Scientist: The site on this nuclear transport factor 2 family protein from Hydrogenophaga mixes charges of both signs, exposed backbone and small hydrophobic patches. How does an antibody Fv repay the cost of stripping water from such a surface?

The target is: MTPLEHARELIERFIRAVNNGDADAAQRCLTPDVQLVFPGPTRFQRVADFLALSGPRYQRVAYTYGAMELAQSHQGHTVVFAQGTVSGVFANDQAFDGVRYIDRFDIDNGLIASKEVWSDMADRMRRLGV

The starting antibody is: VH: QITLKESGPTLVKPTQTLTLTCTFSGFSLDKYYWGVSWIRQPPGKALEWLASIQRKDKKDYNPSLKSRLTVTKDTSKNQVVLTMTNMDPVDTATYYCARGVRFTPDYWGQGTLVTVSS VL: DIQMTQSPSSLSTSVGDRVTITCRASQDVLHGLAWYQQKPGKAPKLLIYDASNLESGVASRFSGSGSGTDFTFTISSLQPEDVATYFCQQDLRKHLTFGQGTKLEIK

This is the structural model for those sequences.
């Protein structure tokens, strides 16, 4: 498998666990000292803490990746940029589809060492009064 | 590893209240998106969702049956309880409890047939 | 509530044949559709979730496609053990709704 195919498998395994609310499975994809960085910025090391903050926002939420691009940092780390969308139903029963996001993943020894998120979610929520 | 089992009476008279208990293992209702749903199937007919319960006592009921249904949980016993009032012969069905991630039942109990007759 | 309509209601075909079952939702459910297999006297078994994702341990001859309101379930080459009733279910909205089922038999 190519390096990108290995990274894609890891990242898709991670997001599948997040989509299912399985914080322990998601955490196993991460290094012990991982930084998960969300707009704001809001930072977590534990997927369980992210789900506790974000979970009340949704009745249903799913994150899907499409295109992924392999890159290297100036320090030689493996980096993946993943474009995707978010769909689901907000707590107020409004459905939404096609909320764009892009994530930067830093990969270290087959684990995610860092994930940083840019998304349209805050704009979508403001426009819908959520 | 994930199991669910329905228990309760198999014969109920018209107008009585049915109480069914779902005892489960291998998961917890204190996680986001995980829930237990009650779903019934009359003999030879389609599945009909009755109620669901999730963490923080979030409950949802089939609107056509809502006045007759109550779902509760006891997280210390890993149990979910369904109560259905004013039973009628048309309520004769196999009653299932199922675990779901969000709204997709992925693990089902074996079901229990409840017959409503005089 | 979102009504789910399956077609056909029953189907009789031969081992090795391709089987196609359709499901229509009364409202847009995005990709929120699941397919189940149910054998007599047994609980339903989840085969496909989110319209096209195969559940772990399910044979690769089963597949699903579609989005919005129109969905298709396919068995690429029918096997004797596939005799069952198949149901669709929308899983976008919290009020779960199921199709009426399609009874599949072998000639």
């Amino acid at each position: 498998m190519t390096p990108l195919e290995h990274a894609r498998e890891l990242i898709e395994r991670f997001i599948r666990a997040v989509n299912n609310g399985d914080a322990d499975a998601a955490q196993r994809c991460l290094t012990p000292d991982v930084q998960l960085v969300f707009p704001g910025p809001t930072r977590f090391q534990r997927v369980a803490d992210f789900l506790a903050l974000s979970g009340p926002r949704y009745q249903r939420v799913a994150y899907t990746y499409g295109a992924m691009e392999l890159a290297q940092s100036h320090q030689g780390h493996t980096v993946v940029f993943a474009q995707g969308t978010v769909s689901g139903v907000f707590a107020n029963d409004q459905a939404f589809d096609g909320v764009r996001y892009i994530d930067r993943f830093d990969i270290d020894n087959g684990l995610i060492a860092s994930k940083e998120v840019w998304s349209d979610m805050a704009d979508r929520m403001r426009r819908l009064g959520v | 590893q994930i199991t669910l089992k329905e228990s309760g009476p198999t014969l109920v008279k018209p107008t009585q209240t049915l109480t069914l208990t779902c005892t489960f293992s291998g998961f917890s209702l204190d996680k986001y998106y995980w829930g237990v749903s009650w779903i019934r199937q009359p003999p030879g007919k389609a599945l009909e969702w009755l109620a669901s319960i999730q963490r923080k006592d979030k409950k949802d009921y089939n609107p056509s049956l809502k006045s007759r249904l109550t779902v509760t949980k006891d997280t210390s016993k890993n149990q979910v309880v369904l109560t259905m009032t004013n039973m009628d012969p048309v309520d004769t069905a196999t009653y299932y409890c199922a675990r779901g991630v969000r709204f997709t039942p992925d693990y089902w109990g074996q079901g229990t047939l409840v017959t409503v007759s005089s | 509530d979102i009504q789910m309509t399956q077609s056909p209601s029953s189907l009789s075909t031969s081992v090795g044949d391709r089987v196609t079952i359709t499901c229509r939702a009364s409202q847009d459910v995005l990709h929120g559709l699941a397919w189940y297999q149910q054998k007599p006297g047994k609980a339903p078994k989840l085969l496909i979730y989110d319209a096209s994702n195969l559940e772990s341990g399910v044979a690769s001859r089963f597949s699903g496609s579609g989005s919005g309101t129109d969905f298709t379930f396919t068995i690429s080459s029918l096997q004797p053990e596939d005799v069952a009733t198949y149901f669709c279910q929308q899983d976008l909205r919290k009020h779960l709704t199921f199709g009426q089922g399609t009874k599949l038999e072998i000639k």

Colleague: Every structure and outcome here is computed, and none is measured in a lab. Numbering runs sequentially along each chain, not by an antibody scheme. Residues marked heavy or light are the binder's, and the rest are the target's.

Scientist: What does light R93K, in CDR-L3, do?

Colleague: It is predicted to be severely damaging. The arginine forms a salt bridge with target D93 and hydrogen-bonds to its backbone, whereas lysine yields no reliable complex. Charge alone seems insufficient, perhaps because arginine's broad guanidinium can reach both partners.

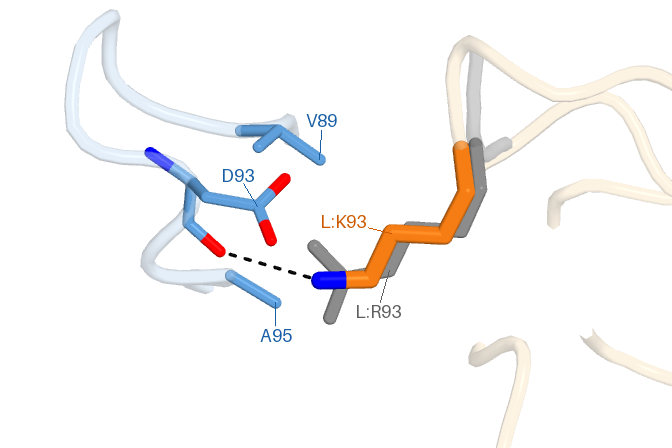
Light R93K is shown with target V89, D93 and A95, the old side chain in gray, the new in orange and the target in blue. Here and below, any dashes link polar atoms that lie close in one sampled model; a bond that most other predictions lack is treated as absent in the text.

Scientist: And heavy Y32R + heavy Y33N + light D91L?

Colleague: Strongly damaging, by prediction, with no dependable pose. In CDR-H1, heavy Y32 originally rests on A52, G55 and P56, and heavy Y33 grazes the surface nearby. Light D91, in CDR-L3, pairs with R60. Both rings and a charge go together, so the blame cannot be divided.

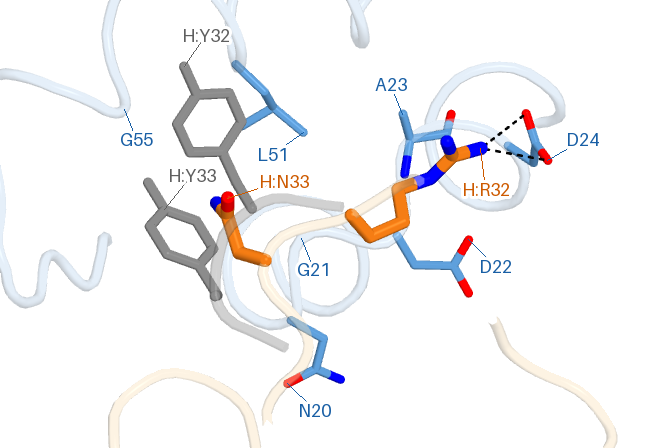
Heavy Y32R + heavy Y33N appear with target N20, G21, D22, L51 and G55.

Scientist: What about heavy R102S, in CDR-H3?

Colleague: The prediction is highly damaging. Although arginine sits near the like charge of R60, it packs against that residue and hydrogen-bonds to the N19 backbone. Serine may be too small to substitute, but its placement is uncertain.

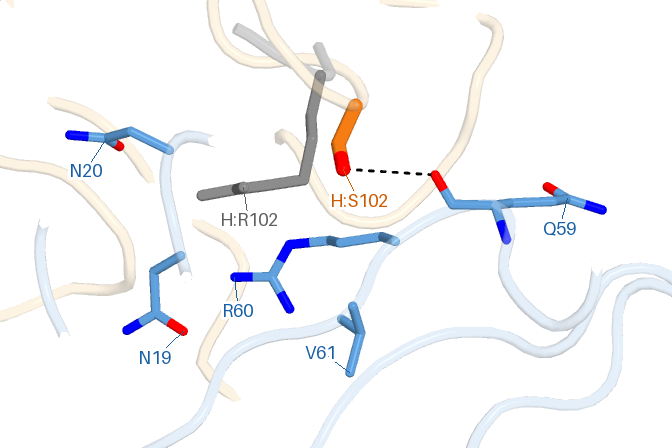
Heavy R102S is drawn with target N19, R60 and V61.

Scientist: Does heavy R102N behave differently?

Colleague: It too is predicted to be very damaging, and no trustworthy pose emerges. In this background, removing the repulsion apparently fails to compensate for losing arginine's contacts with N19 and R60.

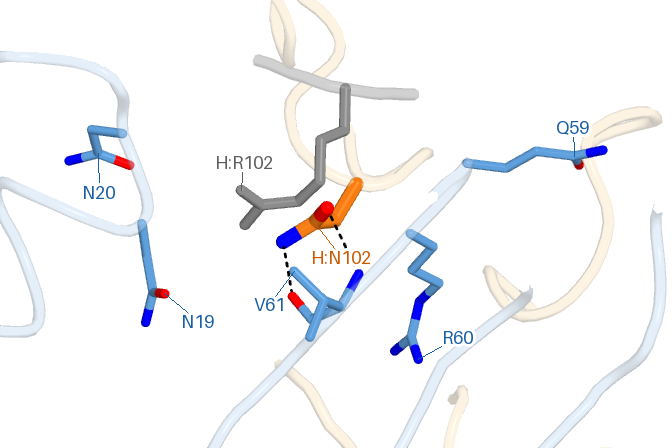
Heavy R102N is shown near target N19, R60 and V61.

Scientist: How does light D91A fare?

Colleague: It is predicted to be strongly advantageous and becomes the incumbent. Alanine gives up the salt bridge to R60 but keeps the backbone hydrogen bond, while heavy R102 gains a hydrogen bond to N20 and packing against A62. Since light D50 already pairs with R60, confining another carboxylate there may cost more in lost hydration than it returns.

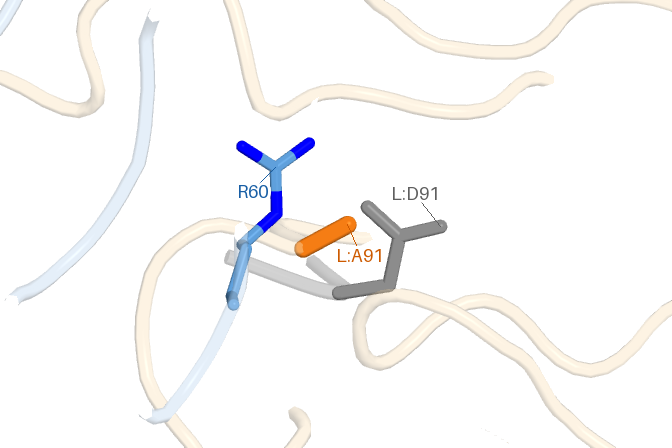
Light D91A appears beside target R60.

Scientist: On that incumbent, what of heavy R102L + light L54W + light L92E?

Colleague: This candidate comes out as severely damaging, without a credible modelled complex. Leucine cannot make the side-chain hydrogen bonds that heavy R102 offers around N19 and N20, and glutamate brings charge to where light L92 meets hydrophobic V89. Either could matter. Light L54, in CDR-L2, has no consistent contact to lose.

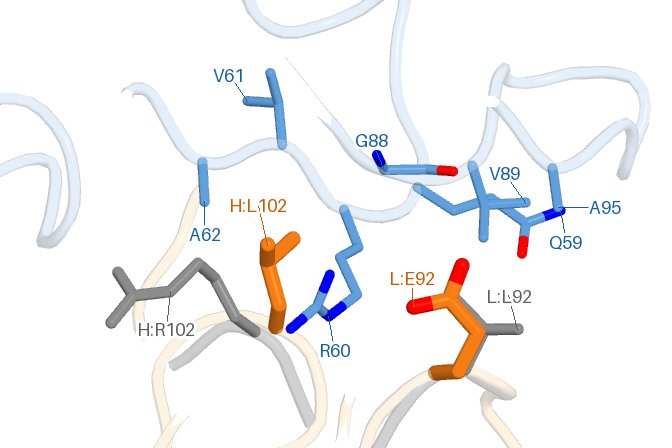
Heavy R102L + light L92E are overlaid on the earlier pose with target R60, A62 and V89.

Scientist: And light D50R + light K94R?

Colleague: The pair is predicted to be very damaging and leaves the pose unresolved. Light K94 only brushes Q59, so the likelier cause is light D50R, in CDR-L2, which turns a salt-bridge partner of R60 into a like charge.

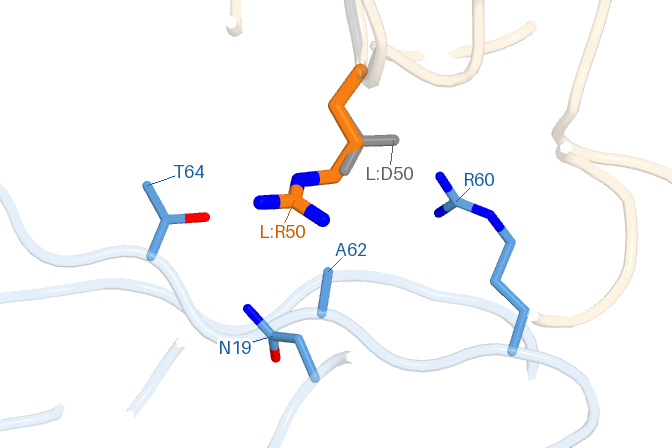
Light D50R is overlaid on the earlier pose with target N19, R60, A62 and T64.

Scientist: What happens with heavy Y32A + heavy W34Q + light L92N?

Colleague: A large damaging effect is predicted, with no settled arrangement. In the incumbent, heavy Y32 lies against G55 and P56, heavy W34 against N20 and D22, and light L92 against V89. Shedding so much nonpolar surface plausibly hurts, though no replacement is isolated.

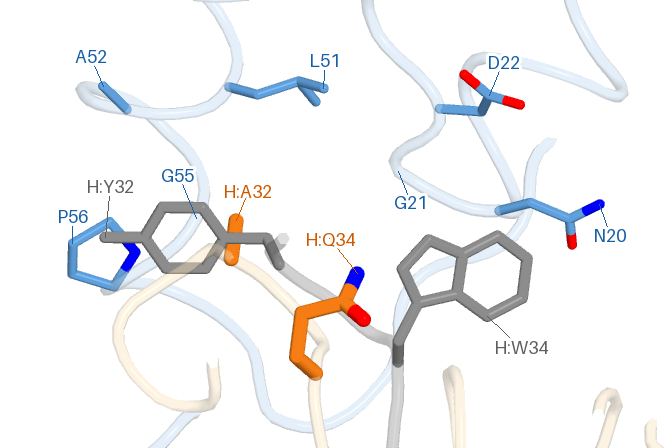
Heavy Y32A + heavy W34Q appear with target N20, D22, G55 and P56.

Scientist: What about heavy Y33G alone?

Colleague: It is predicted to be tolerated, with essentially no change, so the incumbent stays. The ring's packing against N20, G21, L51 and V61 gives way to a hydrogen bond between the glycine and G21 backbones. Heavy Y32 also picks up D22 and D24, and these gains may offset the loss.

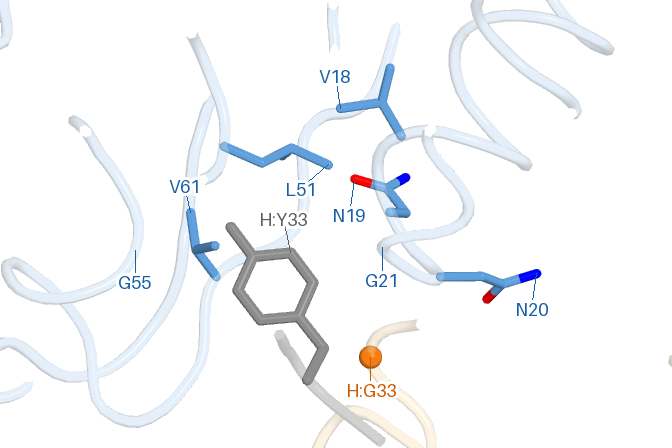
Heavy Y33G is drawn with target N20, G21, L51 and V61.

Scientist: And light R93Q?

Colleague: Severely damaging, according to the prediction, which cannot place the antibody reliably. Glutamine can donate hydrogen bonds but cannot form the salt bridge to target D93. Together with lysine's result, this suggests that arginine's charge and shape both count.

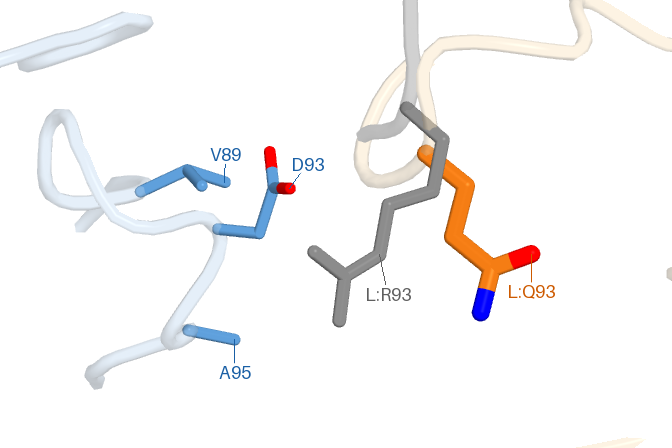
Light R93Q appears with target V89, D93 and A95.

Scientist: How about heavy R102Q + light H31I?

Colleague: This candidate is predicted to be advantageous and takes over as incumbent. Glutamine keeps the bond to the N19 backbone and adds one to the V61 backbone, without putting positive charge beside R60. In CDR-L1, light H31 skims D97, and its replacement merely skims A62, T64 and S87. Framework residue light Y49 gains a hydrogen bond to R16. The neutral amide is an appealing explanation, but the replacements share the credit.

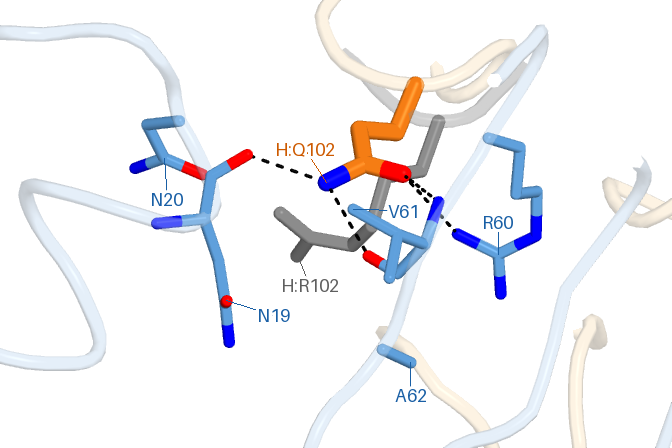
Heavy R102Q is shown with target N19, R60 and V61.

Scientist: From there, what does light I31R + light Y49F + light D50G do?

Colleague: It is expected to be highly damaging, and no clear pose results. Phenylalanine lacks the hydroxyl that light Y49 offers R16, glycine cannot pair with R60, and arginine adds positive charge to a marginal contact. All could make the light chain less suited to the target's arginines.

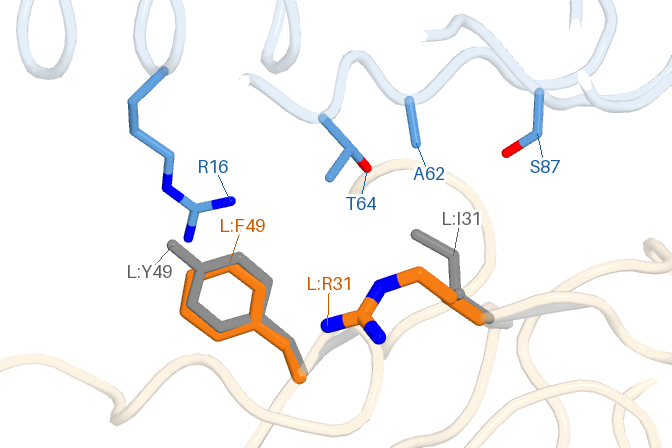
Light I31R + light Y49F are overlaid on the earlier pose with target R16, A62, T64 and S87.

Scientist: And light L30K + light Y49A + light L92I?

Colleague: These are predicted to be strongly damaging together. In the incumbent, light L30 leans on D97, light Y49 on R16 and light L92 on V89. Losing the ring is a reasonable suspect, but without a dependable new structure, the contacts cannot settle it.

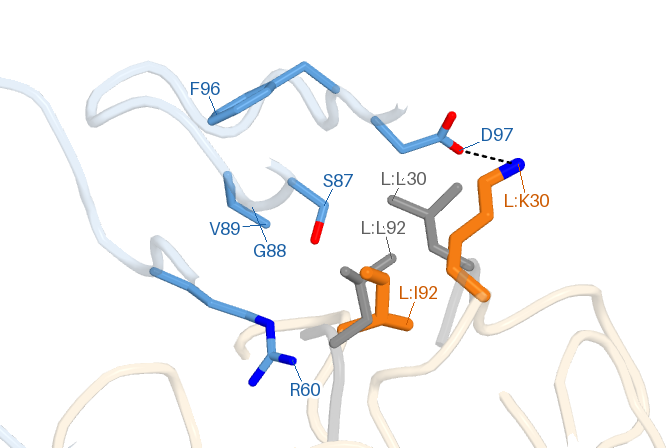
Light L30K + light L92I appear with target V89, F96 and D97.

Scientist: What comes of heavy W34Q + heavy K56D + heavy Q102N?

Colleague: The combination is predicted to be advantageous and becomes the incumbent. Heavy Q34 preserves tryptophan's hydrogen bond to the N20 backbone. Heavy N102 retains the bonds to N19 and V61 and adds a backbone hydrogen bond to R60. Heavy position 56, in CDR-H2, makes no lasting contact either way. Heavy K31 now packs against G21, and heavy Y33 against N19 and N20, so smaller side chains may let CDR-H1 settle closer. Because heavy R102N is damaging in the starting antibody, asparagine's value seems to depend on its surroundings.

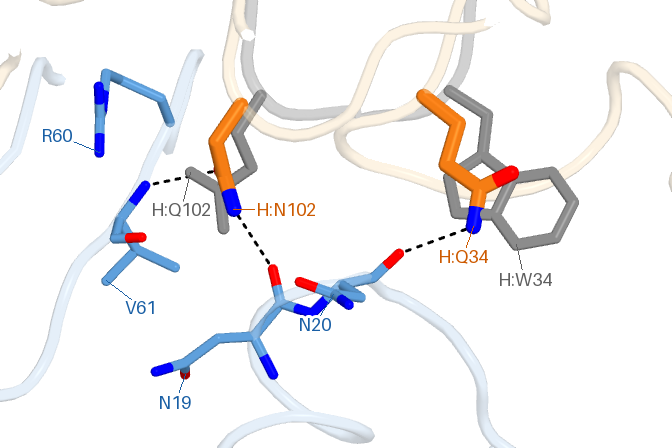
Heavy Q102N + heavy W34Q are drawn with target N19, N20, R60 and V61.

Scientist: What about heavy Y32Q + heavy N102E + light D50F?

Colleague: That is predicted to be severely damaging, with no convincing complex. It removes the ring covering L51, A52, G55 and P56, swaps a hydrogen-bond donor for a carboxylate beside the target backbone, and deletes the acid paired with R60. Any of these might be responsible.

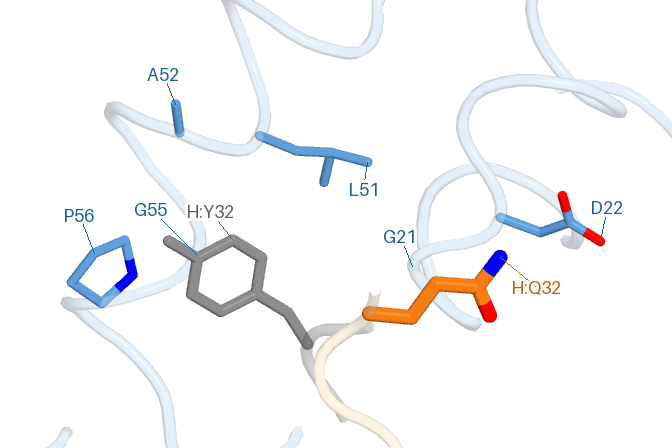
Heavy Y32Q is overlaid on the earlier pose with target L51, A52, G55 and P56.

Scientist: Which candidate is best overall?

Colleague: The one carrying heavy W34Q + heavy K56D + heavy R102N + light H31I + light D91A. Its interface is confidently modelled and predicted to be far better than the starting one.

Its sequence is: VH: QITLKESGPTLVKPTQTLTLTCTFSGFSLDKYYQGVSWIRQPPGKALEWLASIQRDDKKDYNPSLKSRLTVTKDTSKNQVVLTMTNMDPVDTATYYCARGVNFTPDYWGQGTLVTVSS VL: DIQMTQSPSSLSTSVGDRVTITCRASQDVLIGLAWYQQKPGKAPKLLIYDASNLESGVASRFSGSGSGTDFTFTISSLQPEDVATYFCQQALRKHLTFGQGTKLEIK

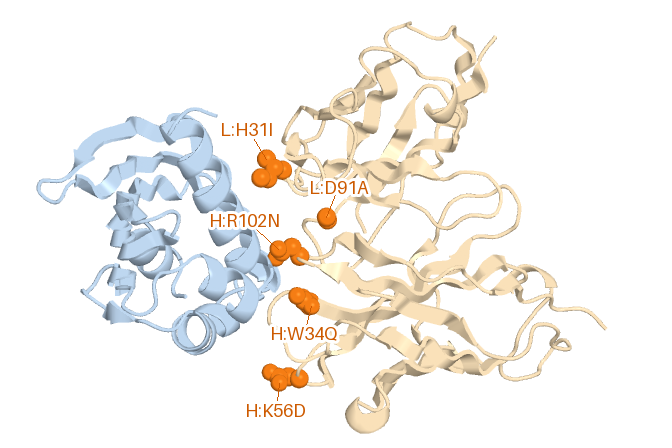
The whole complex shows the target in pale blue and the binder in pale orange, with side chains that differ from the start as orange spheres.

Scientist: So what does this target want from a binder?

Colleague: Around target R60, the predictions favor an acid at light 50, a small neutral residue at light 91 and, in that setting, a neutral amide at heavy 102 bonding to the N19 and V61 backbones. They favor arginine at light 93 for target D93, and a donor at heavy 34 for the N20 backbone. The best model also engages R16 through light Y49 and light E55, and draws packing from the rings of heavy Y32 and heavy F103 and from light L30 and light L92, though none of these is tested alone. The heavy Y33 ring appears dispensable.

The predictions argue against replacing light R93, even with lysine. Less directly, they warn against removing the acid at light 50 or the rings at heavy 32 and light 49, and against making light 92 polar.